The binder covers a largely helical surface of the DnaB family helicase loader from Tetragenococcus muriaticus. One part of this surface lies near the N-terminus of the target chain and another near its C-terminus, and both mix nonpolar side chains with polar and charged ones.

Target sequence: MDEQDDDEVRRFNTLRQTGFSENDIQLIKIAQNTAPMDFLQAIKNEKHNYVTDQETWTMKTLVERSPLPNSVINVLVHYVLVIKKNSFLQANFINQIATNWSELEIISPEQAIKHVRSLVKEAKNKPNKKTNSTSKKSQPVRKETLPDWVDNPTEEVEDPEVQEEINQKLQDYLKRKEGEN

Starting binder sequence: MKKKKKSPSSKILRRALSIFLFLMNSGSNSPDAKIFIKILDAAFAARASGSSSSDDAEELEELLEIFLKRIR

Predicted structure:
Amino acid sequence: MDEQDDDEVRRFNTLRQTGFSENDIQLIKIAQNTAPMDFLQAIKNEKHNYVTDQETWTMKTLVERSPLPNSVINVLVHYVLVIKKNSFLQANFINQIATNWSELEIISPEQAIKHVRSLVKEAKNKPNKKTNSTSKKSQPVRKETLPDWVDNPTEEVEDPEVQEEINQKLQDYLKRKEGEN
Amino acid sequence: MKKKKKSPSSKILRRALSIFLFLMNSGSNSPDAKIFIKILDAAFAARASGSSSSDDAEELEELLEIFLKRIR
């Protein structure tokens, strides 16, 4: 436990130095420490949806049969449902991607995140040559569905007293943890 | 019976996880997003540390709840 925590800190520091953002590091931590069914449920809750029986079977089959680690499966699910905006976890689609990622030897969440970045970058440069996965009536992702703090790059907080209170409580917590050692 | 929470079973942590996953898609670097991620990281770490962090986890979950209700 103690020595593995030190190894994780060193690993994350190395990832920071090689270009992973704090957001990426947080996704890696969550992907490593969250069961795939819980991860899927979290995504569905925010979409105001539920996990269907078909999606449950798809997820169980993927977890049990794919050589991908659970952390990579979580990044894959995030890619399909959040980044690509697919409405649900279609078995043929996600199994095809999982097979491809296994052949590419994507075995860590950081590798998966880098791969997803490549896919997103290619999609920007080439607006869907001819893919059926996002097909006919699908719309690209729009910023207008984002939380308020997401679309304010230099945001002024409407409630500066609440923001300062939150910052103060967080700083007090962090100082207390440092003082404990 | 002795098993405690082993995944994000707290309602606020589960919701914060959900919001974070959509925040990753947007790629925002707003000040509120940065603070949110710091609180989430601390809360997740406190939850993973075990018994000595149970009061810490509740404190950070309360902070998340305040954040999500007031800073939209």

All structures and outcomes here are computed predictions, not measurements, and real binding may differ. The starting design, a 72-residue minibinder with three helices, cannot be placed on the target with confidence. Each candidate is made from, and compared with, the best design so far, called the incumbent.

## Candidate 1: I35Y

I35Y is inferior by the score and is dropped. It replaces a branched aliphatic side chain in the binder's second helix with a larger aromatic one. Neither version docks reliably, so contacts cannot explain the difference.

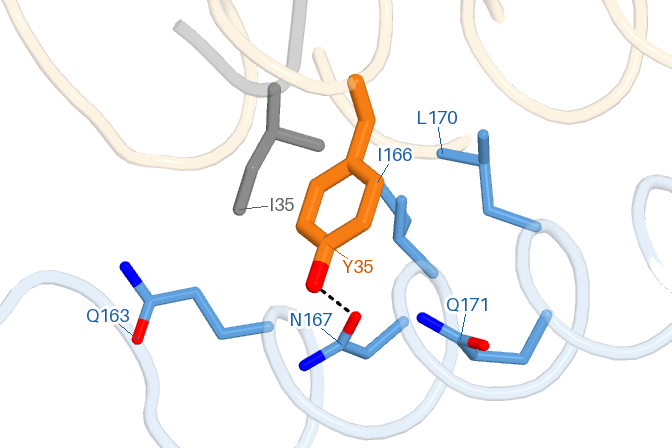
I35Y near target Gln163, Ile166 and Leu170, with the old side chain gray, the new one orange and target residues blue. Here and below, any dashes link polar atoms that lie close in one sampled model; the text follows the consensus of the predictions, so the two can differ.

## Candidate 2: A33G + D41E

Together, A33G + D41E are expected to hurt, and the starting design remains the incumbent. Both edits lie in the second helix, one removing a methyl group and the other lengthening an acidic side chain. The placement stays uncertain, and their effects cannot be separated.

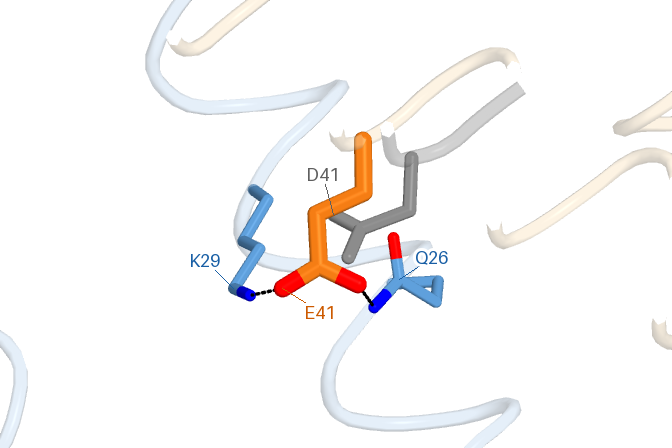
D41E with target Gln26 and Lys29.

## Candidate 3: D32S

D32S is far superior by the score and becomes the incumbent. The binder now has a defined position. Its Ser32, in the second helix, rests against target Trp149 and hydrogen-bonds to Glu155 and Gln163, with its backbone also bonding to Glu155. A small neutral hydroxyl plausibly suits this site because an aspartate would be repelled by the target's glutamate.

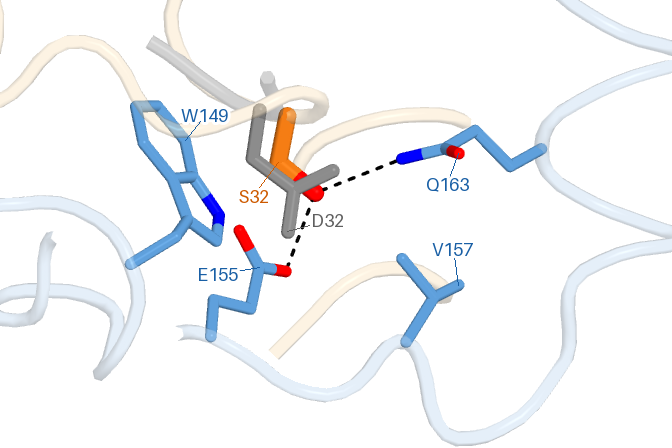
D32S with target Trp149, Glu155, Val157 and Gln163.

## Candidate 4: F44I

F44I proves inferior by the score and is not kept. In the second helix, binder Phe44 touches target Ile30, while the isoleucine reaches both Ile30 and Asn33. Binder Arg15 also gains a hydrogen bond to the backbone of target Thr145. These added contacts do not account for the decline.

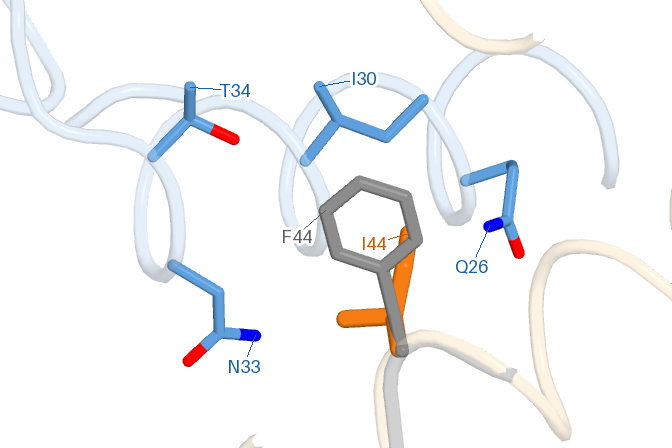
F44I with target Gln26, Ile30, Asn33 and Thr34.

## Candidate 5: F20L

F20L is expected to hurt greatly and is discarded. Phe20, in the binder's first helix, lies against target Gln26, Leu27 and Ile30, whereas with leucine the binder no longer docks reliably. Leucine is also nonpolar, so the size or flat shape of the ring probably matters on this patch.

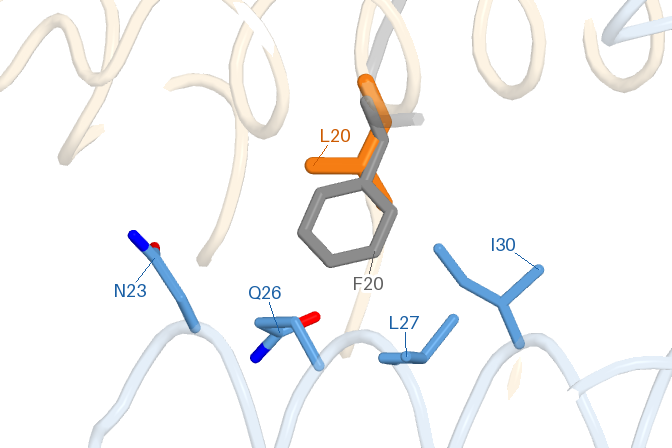
F20L with target Asn23, Gln26, Leu27 and Ile30.

## Candidate 6: L13M

L13M leaves the score about level, and the incumbent stands. Neither leucine nor methionine at this first-helix position makes a lasting contact with the target, consistent with a neutral exchange.

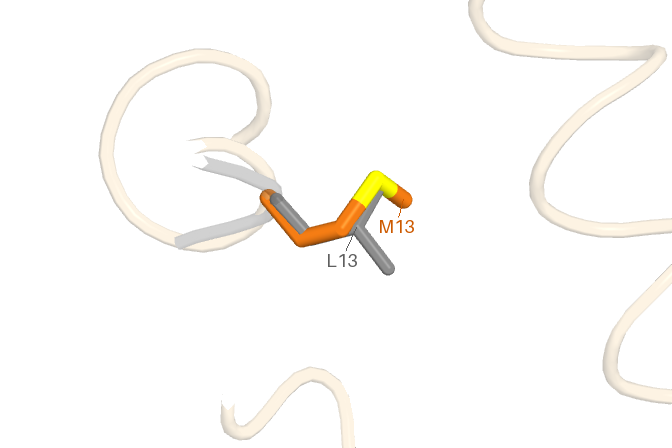
L13M, with no target residue near enough to be drawn.

## Candidate 7: N25R + L68K

The pair N25R + L68K is far inferior by the score and is rejected. In the incumbent, Asn25 of the first helix meets target Val82, and Leu68 of the third grazes target Pro147 and Trp149. With both changed, the binder has no dependable placement. Long cationic side chains may fit poorly beside these nonpolar residues, but either edit could be responsible.

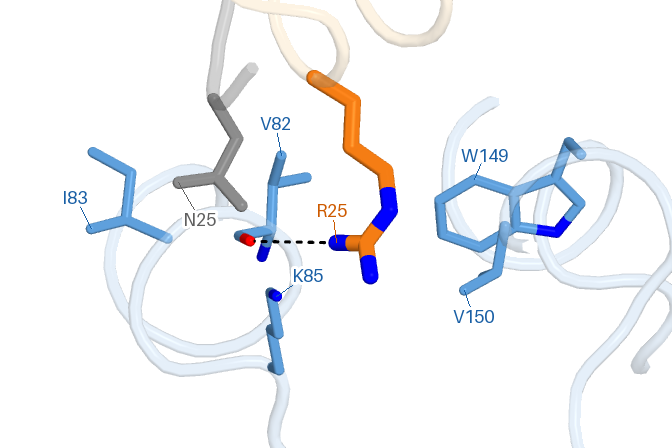
N25R with target Val82, Ile83, Lys85 and Trp149.

## Candidate 8: R14E + S30E

R14E + S30E is expected to help, and both edits are carried forward. The binder shifts on the target. In its first helix, Arg14 had touched target Ala42, while Glu14 has no persistent partner. In its second, Ser30 had hydrogen-bonded to target Glu155 and the Trp149 backbone. Glu30 instead lies against target Glu22 and bonds to its backbone, despite their like charges.

Binder Leu17 gains contact with target Thr34, and binder Phe20 with target Phe39. Binder Leu21 moves from target Phe39 to Ala42, and binder Ser18 loses its contacts with target Ala42 and Glu46. The new seating of the nonpolar side chains may explain the gain, which cannot be assigned to either edit alone.

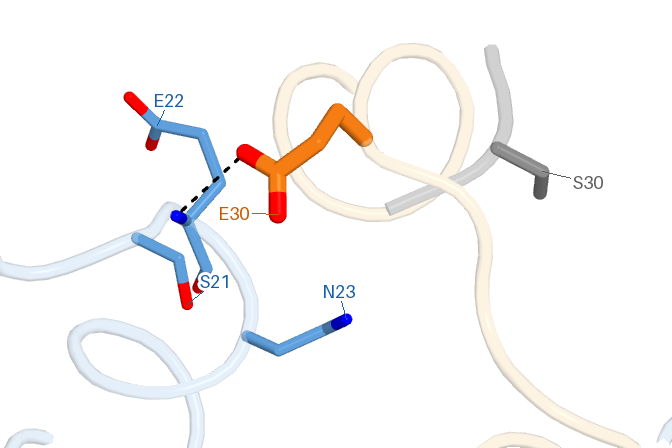
S30E with target Ser21, Glu22 and Asn23, the old binder laid onto the new pose.

## Candidate 9: S28P

By the score, S28P is far inferior and is abandoned. Ser28, in the loop between the binder's first two helices, hydrogen-bonds to target Asn23 through both side chain and backbone. Proline has neither a hydroxyl nor an amide hydrogen and restricts the loop's shape, any of which could explain why the docking becomes uncertain.

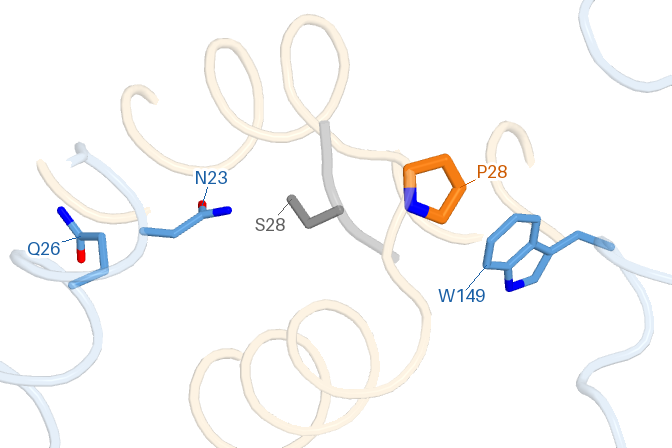
S28P with target Asn23, Gln26 and Trp149.

## Candidate 10: R70Y

R70Y is superior by the score and joins the incumbent. Arg70, in the binder's third helix, touches only target Val162. Tyrosine keeps that contact, adds Asp159 and hydrogen-bonds to Gln163. Binder Ile66 also meets target Glu165, although binder Ser28 loses its backbone bond to target Asn23. A broad ring with a polar tip appears well matched to this partly nonpolar, partly polar site.

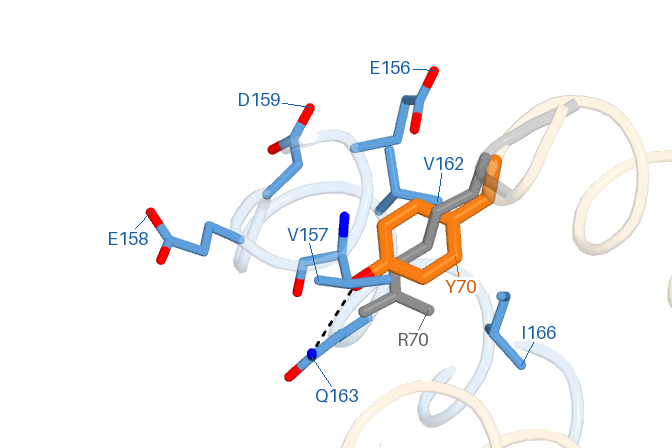
R70Y with target Val157, Asp159, Val162 and Gln163.

## Candidate 11: L68K

On its own, L68K is expected to hurt and is left out. Neither side chain at this third-helix position holds a target contact, and binder Ser18 gains a hydrogen bond to target Glu46, so the interface offers no clear explanation. Leucine may instead support the binder's own fold.

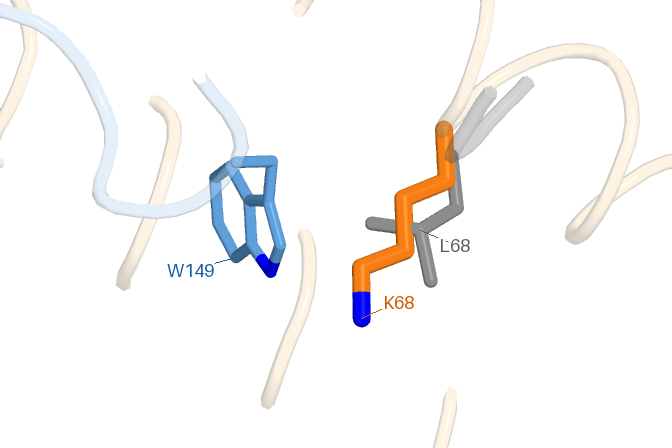
L68K with target Trp149.

## Candidate 12: I37A + F44I

A large drop in the score makes I37A + F44I inferior, and neither edit is retained. In the second helix, binder Ile37 spans target Glu22, Ile25, Gln26 and Lys29, whereas alanine only brushes Glu22 and Gln26. Binder Ile44 keeps the phenylalanine's contacts with target Lys29 and Asn33 but loses Ile30.

The binder also shifts. Its Leu17, Phe20 and Leu21 lose target Thr34, Phe39 and Ala42, respectively, and its Glu14 comes close to the like-charged target Asp38. Lost bulk at position 37 is a plausible cause, though that edit is not isolated.

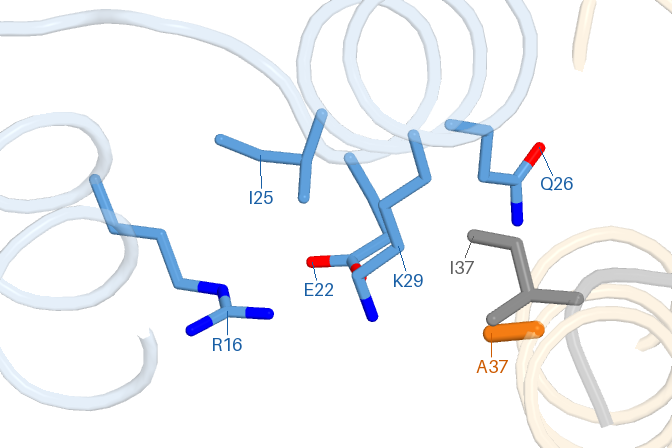
I37A with target Glu22, Ile25, Gln26 and Lys29.

## Candidate 13: K38Q

K38Q is expected to hurt substantially, so the lysine stays. Lys38, in the binder's second helix, lies along target Leu170 and hydrogen-bonds to Asn167. Glutamine keeps the first contact but not the second, and binder Arg47 loses its bond to target Asn33. Lysine's longer reach or its charge may be what this site needs.

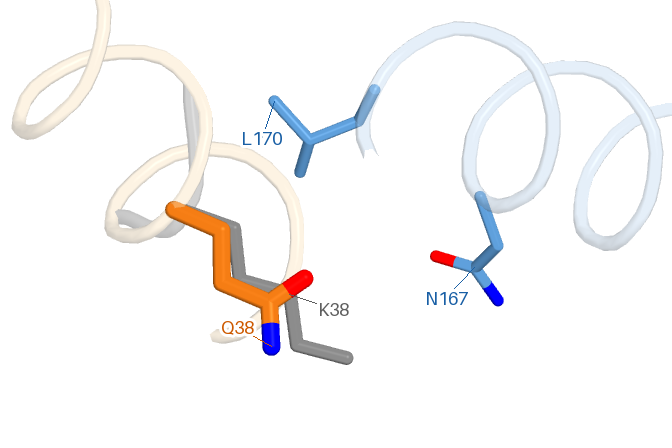
K38Q with target Asn167 and Leu170.

## Candidate 14: F20R + K38Y

F20R + K38Y is set aside as far inferior by the score, and the binder's position becomes uncertain. Arginine replaces the binder ring that covers target Gln26, Leu27, Ile30 and Phe39, putting a charge on a mostly nonpolar patch. Tyrosine replaces the lysine that serves target Asn167 and Leu170. Both positions are sensitive to other single edits, so either change may contribute.

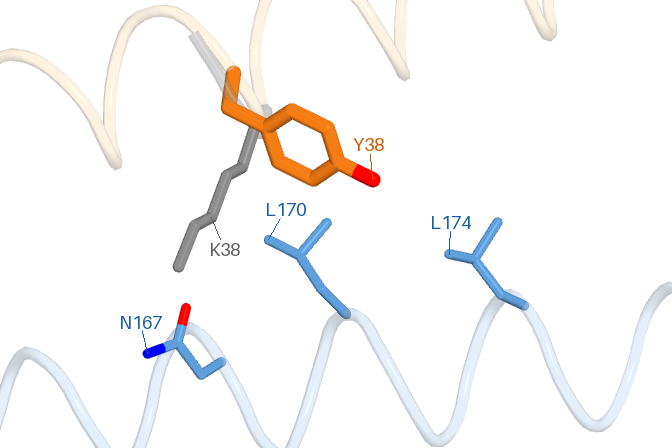
K38Y with target Asn167, Leu170 and Leu174, the variant laid onto the earlier design's pose.

## Candidate 15: A33V

A33V is expected to hurt severely and goes no further. Ala33, in the binder's second helix, sits against target Glu22, Asn23 and Gln26, and valine leaves the binder without a reliable placement. The space is probably too tight for a branched side chain, and valine also favors a helix less than alanine does.

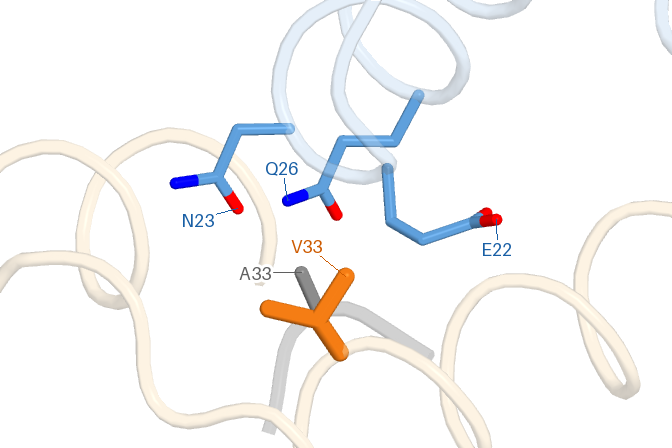
A33V with target Glu22, Asn23 and Gln26.

## Candidate 16: F36L

With F36L the design is far inferior by the score, and phenylalanine is retained. Phe36, in the second helix, contacts only target Gln26, yet leucine there leaves the docking unresolved. That contact hardly explains so large an effect, and the ring may also brace the binder's own helices.

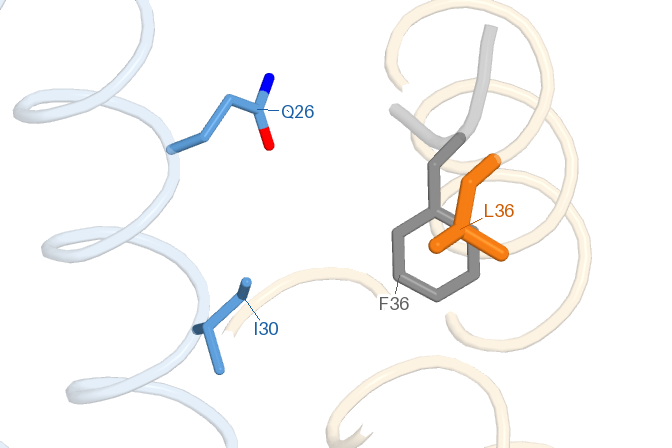
F36L with target Gln26 and Ile30.

## Candidate 17: F44I

Applied to the present incumbent, F44I is superior by the score and is adopted. Binder Phe44 touches target Lys29, Ile30 and Asn33, while isoleucine keeps only Asn33. Binder Ser28 gains a hydrogen bond to target Gln26, and binder Asp41 now meets target Lys29. Binder Leu17, Phe20 and Ala33 lose contact with target Thr34, Phe39 and Gln26, respectively.

The smaller side chain may let its neighbors settle differently. Since the same edit is unfavorable in candidate 4, before R14E + S30E and R70Y, its value appears to depend on the surrounding sequence and pose.

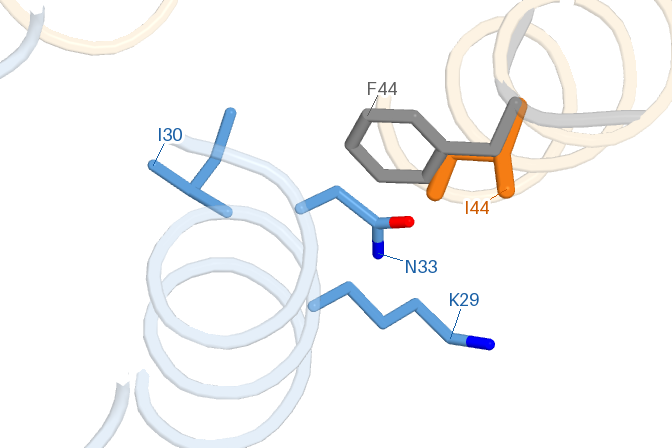
F44I with target Lys29, Ile30 and Asn33.

## Candidate 18: Y70T

Y70T is expected to hurt, and the incumbent is unchanged. Binder Tyr70 now covers target Val157, Asp159 and Val162, but threonine reaches only Val162. Binder Met24 gains contact with target Trp149, while binder Glu30 loses a hydrogen bond to the target's Asn23 backbone. Threonine, like arginine before it, covers less of this site, which suggests that the ring's breadth matters.

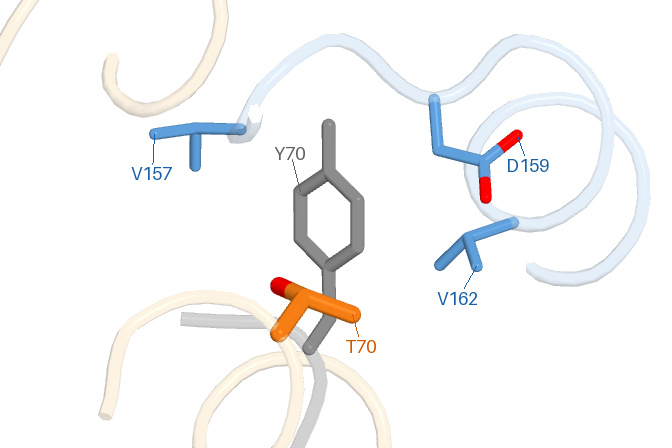
Y70T with target Val157, Asp159 and Val162.

## The final design

The best design is candidate 17, which carries R14E + S30E + D32S + F44I + R70Y. It is far superior to the start by the score, and its interface is predicted with confidence.

Final binder sequence: MKKKKKSPSSKILERALSIFLFLMNSGSNEPSAKIFIKILDAAIAARASGSSSSDDAEELEELLEIFLKYIR

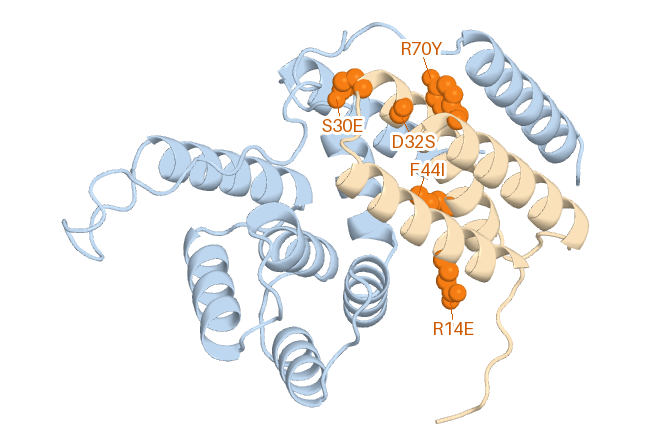
The final complex, with the target pale blue, the binder pale orange and side chains that differ from the start as orange spheres.

## What the target favors

On the target's N-terminal surface, the predictions favor nonpolar binder side chains: Phe20 over target Gln26, Leu27 and Ile30, with Leu17 and Leu21 around target Ala42. They also favor the ring of binder Phe36, a small Ala33 and a hydrogen-bonding Ser28 beside target Asn23, and probably the bulk of binder Ile37 across target Glu22 to Lys29.

On the C-terminal surface, they favor binder Lys38 reaching target Asn167 and Leu170, and binder Tyr70 over target Val157, Asp159 and Val162. Binder Ile35, Ile39, Leu63, Ile66 and Phe67 surround target Ile166. Modelled salt bridges join binder Asp56, Glu59 and Glu62 to the target's cluster of Lys169, Arg176 and Lys177, although no edit tests them.

Serine is preferred to aspartate at binder position 32, even though its initial contacts do not persist in the final pose. Ile44 is favored only in the later design, and Glu14 and Glu30 are supported only as a pair. The predictions argue against leucine in place of the rings at 20 and 36, proline at 28, valine at 33, glutamine at 38, lysine at 68 and threonine at 70.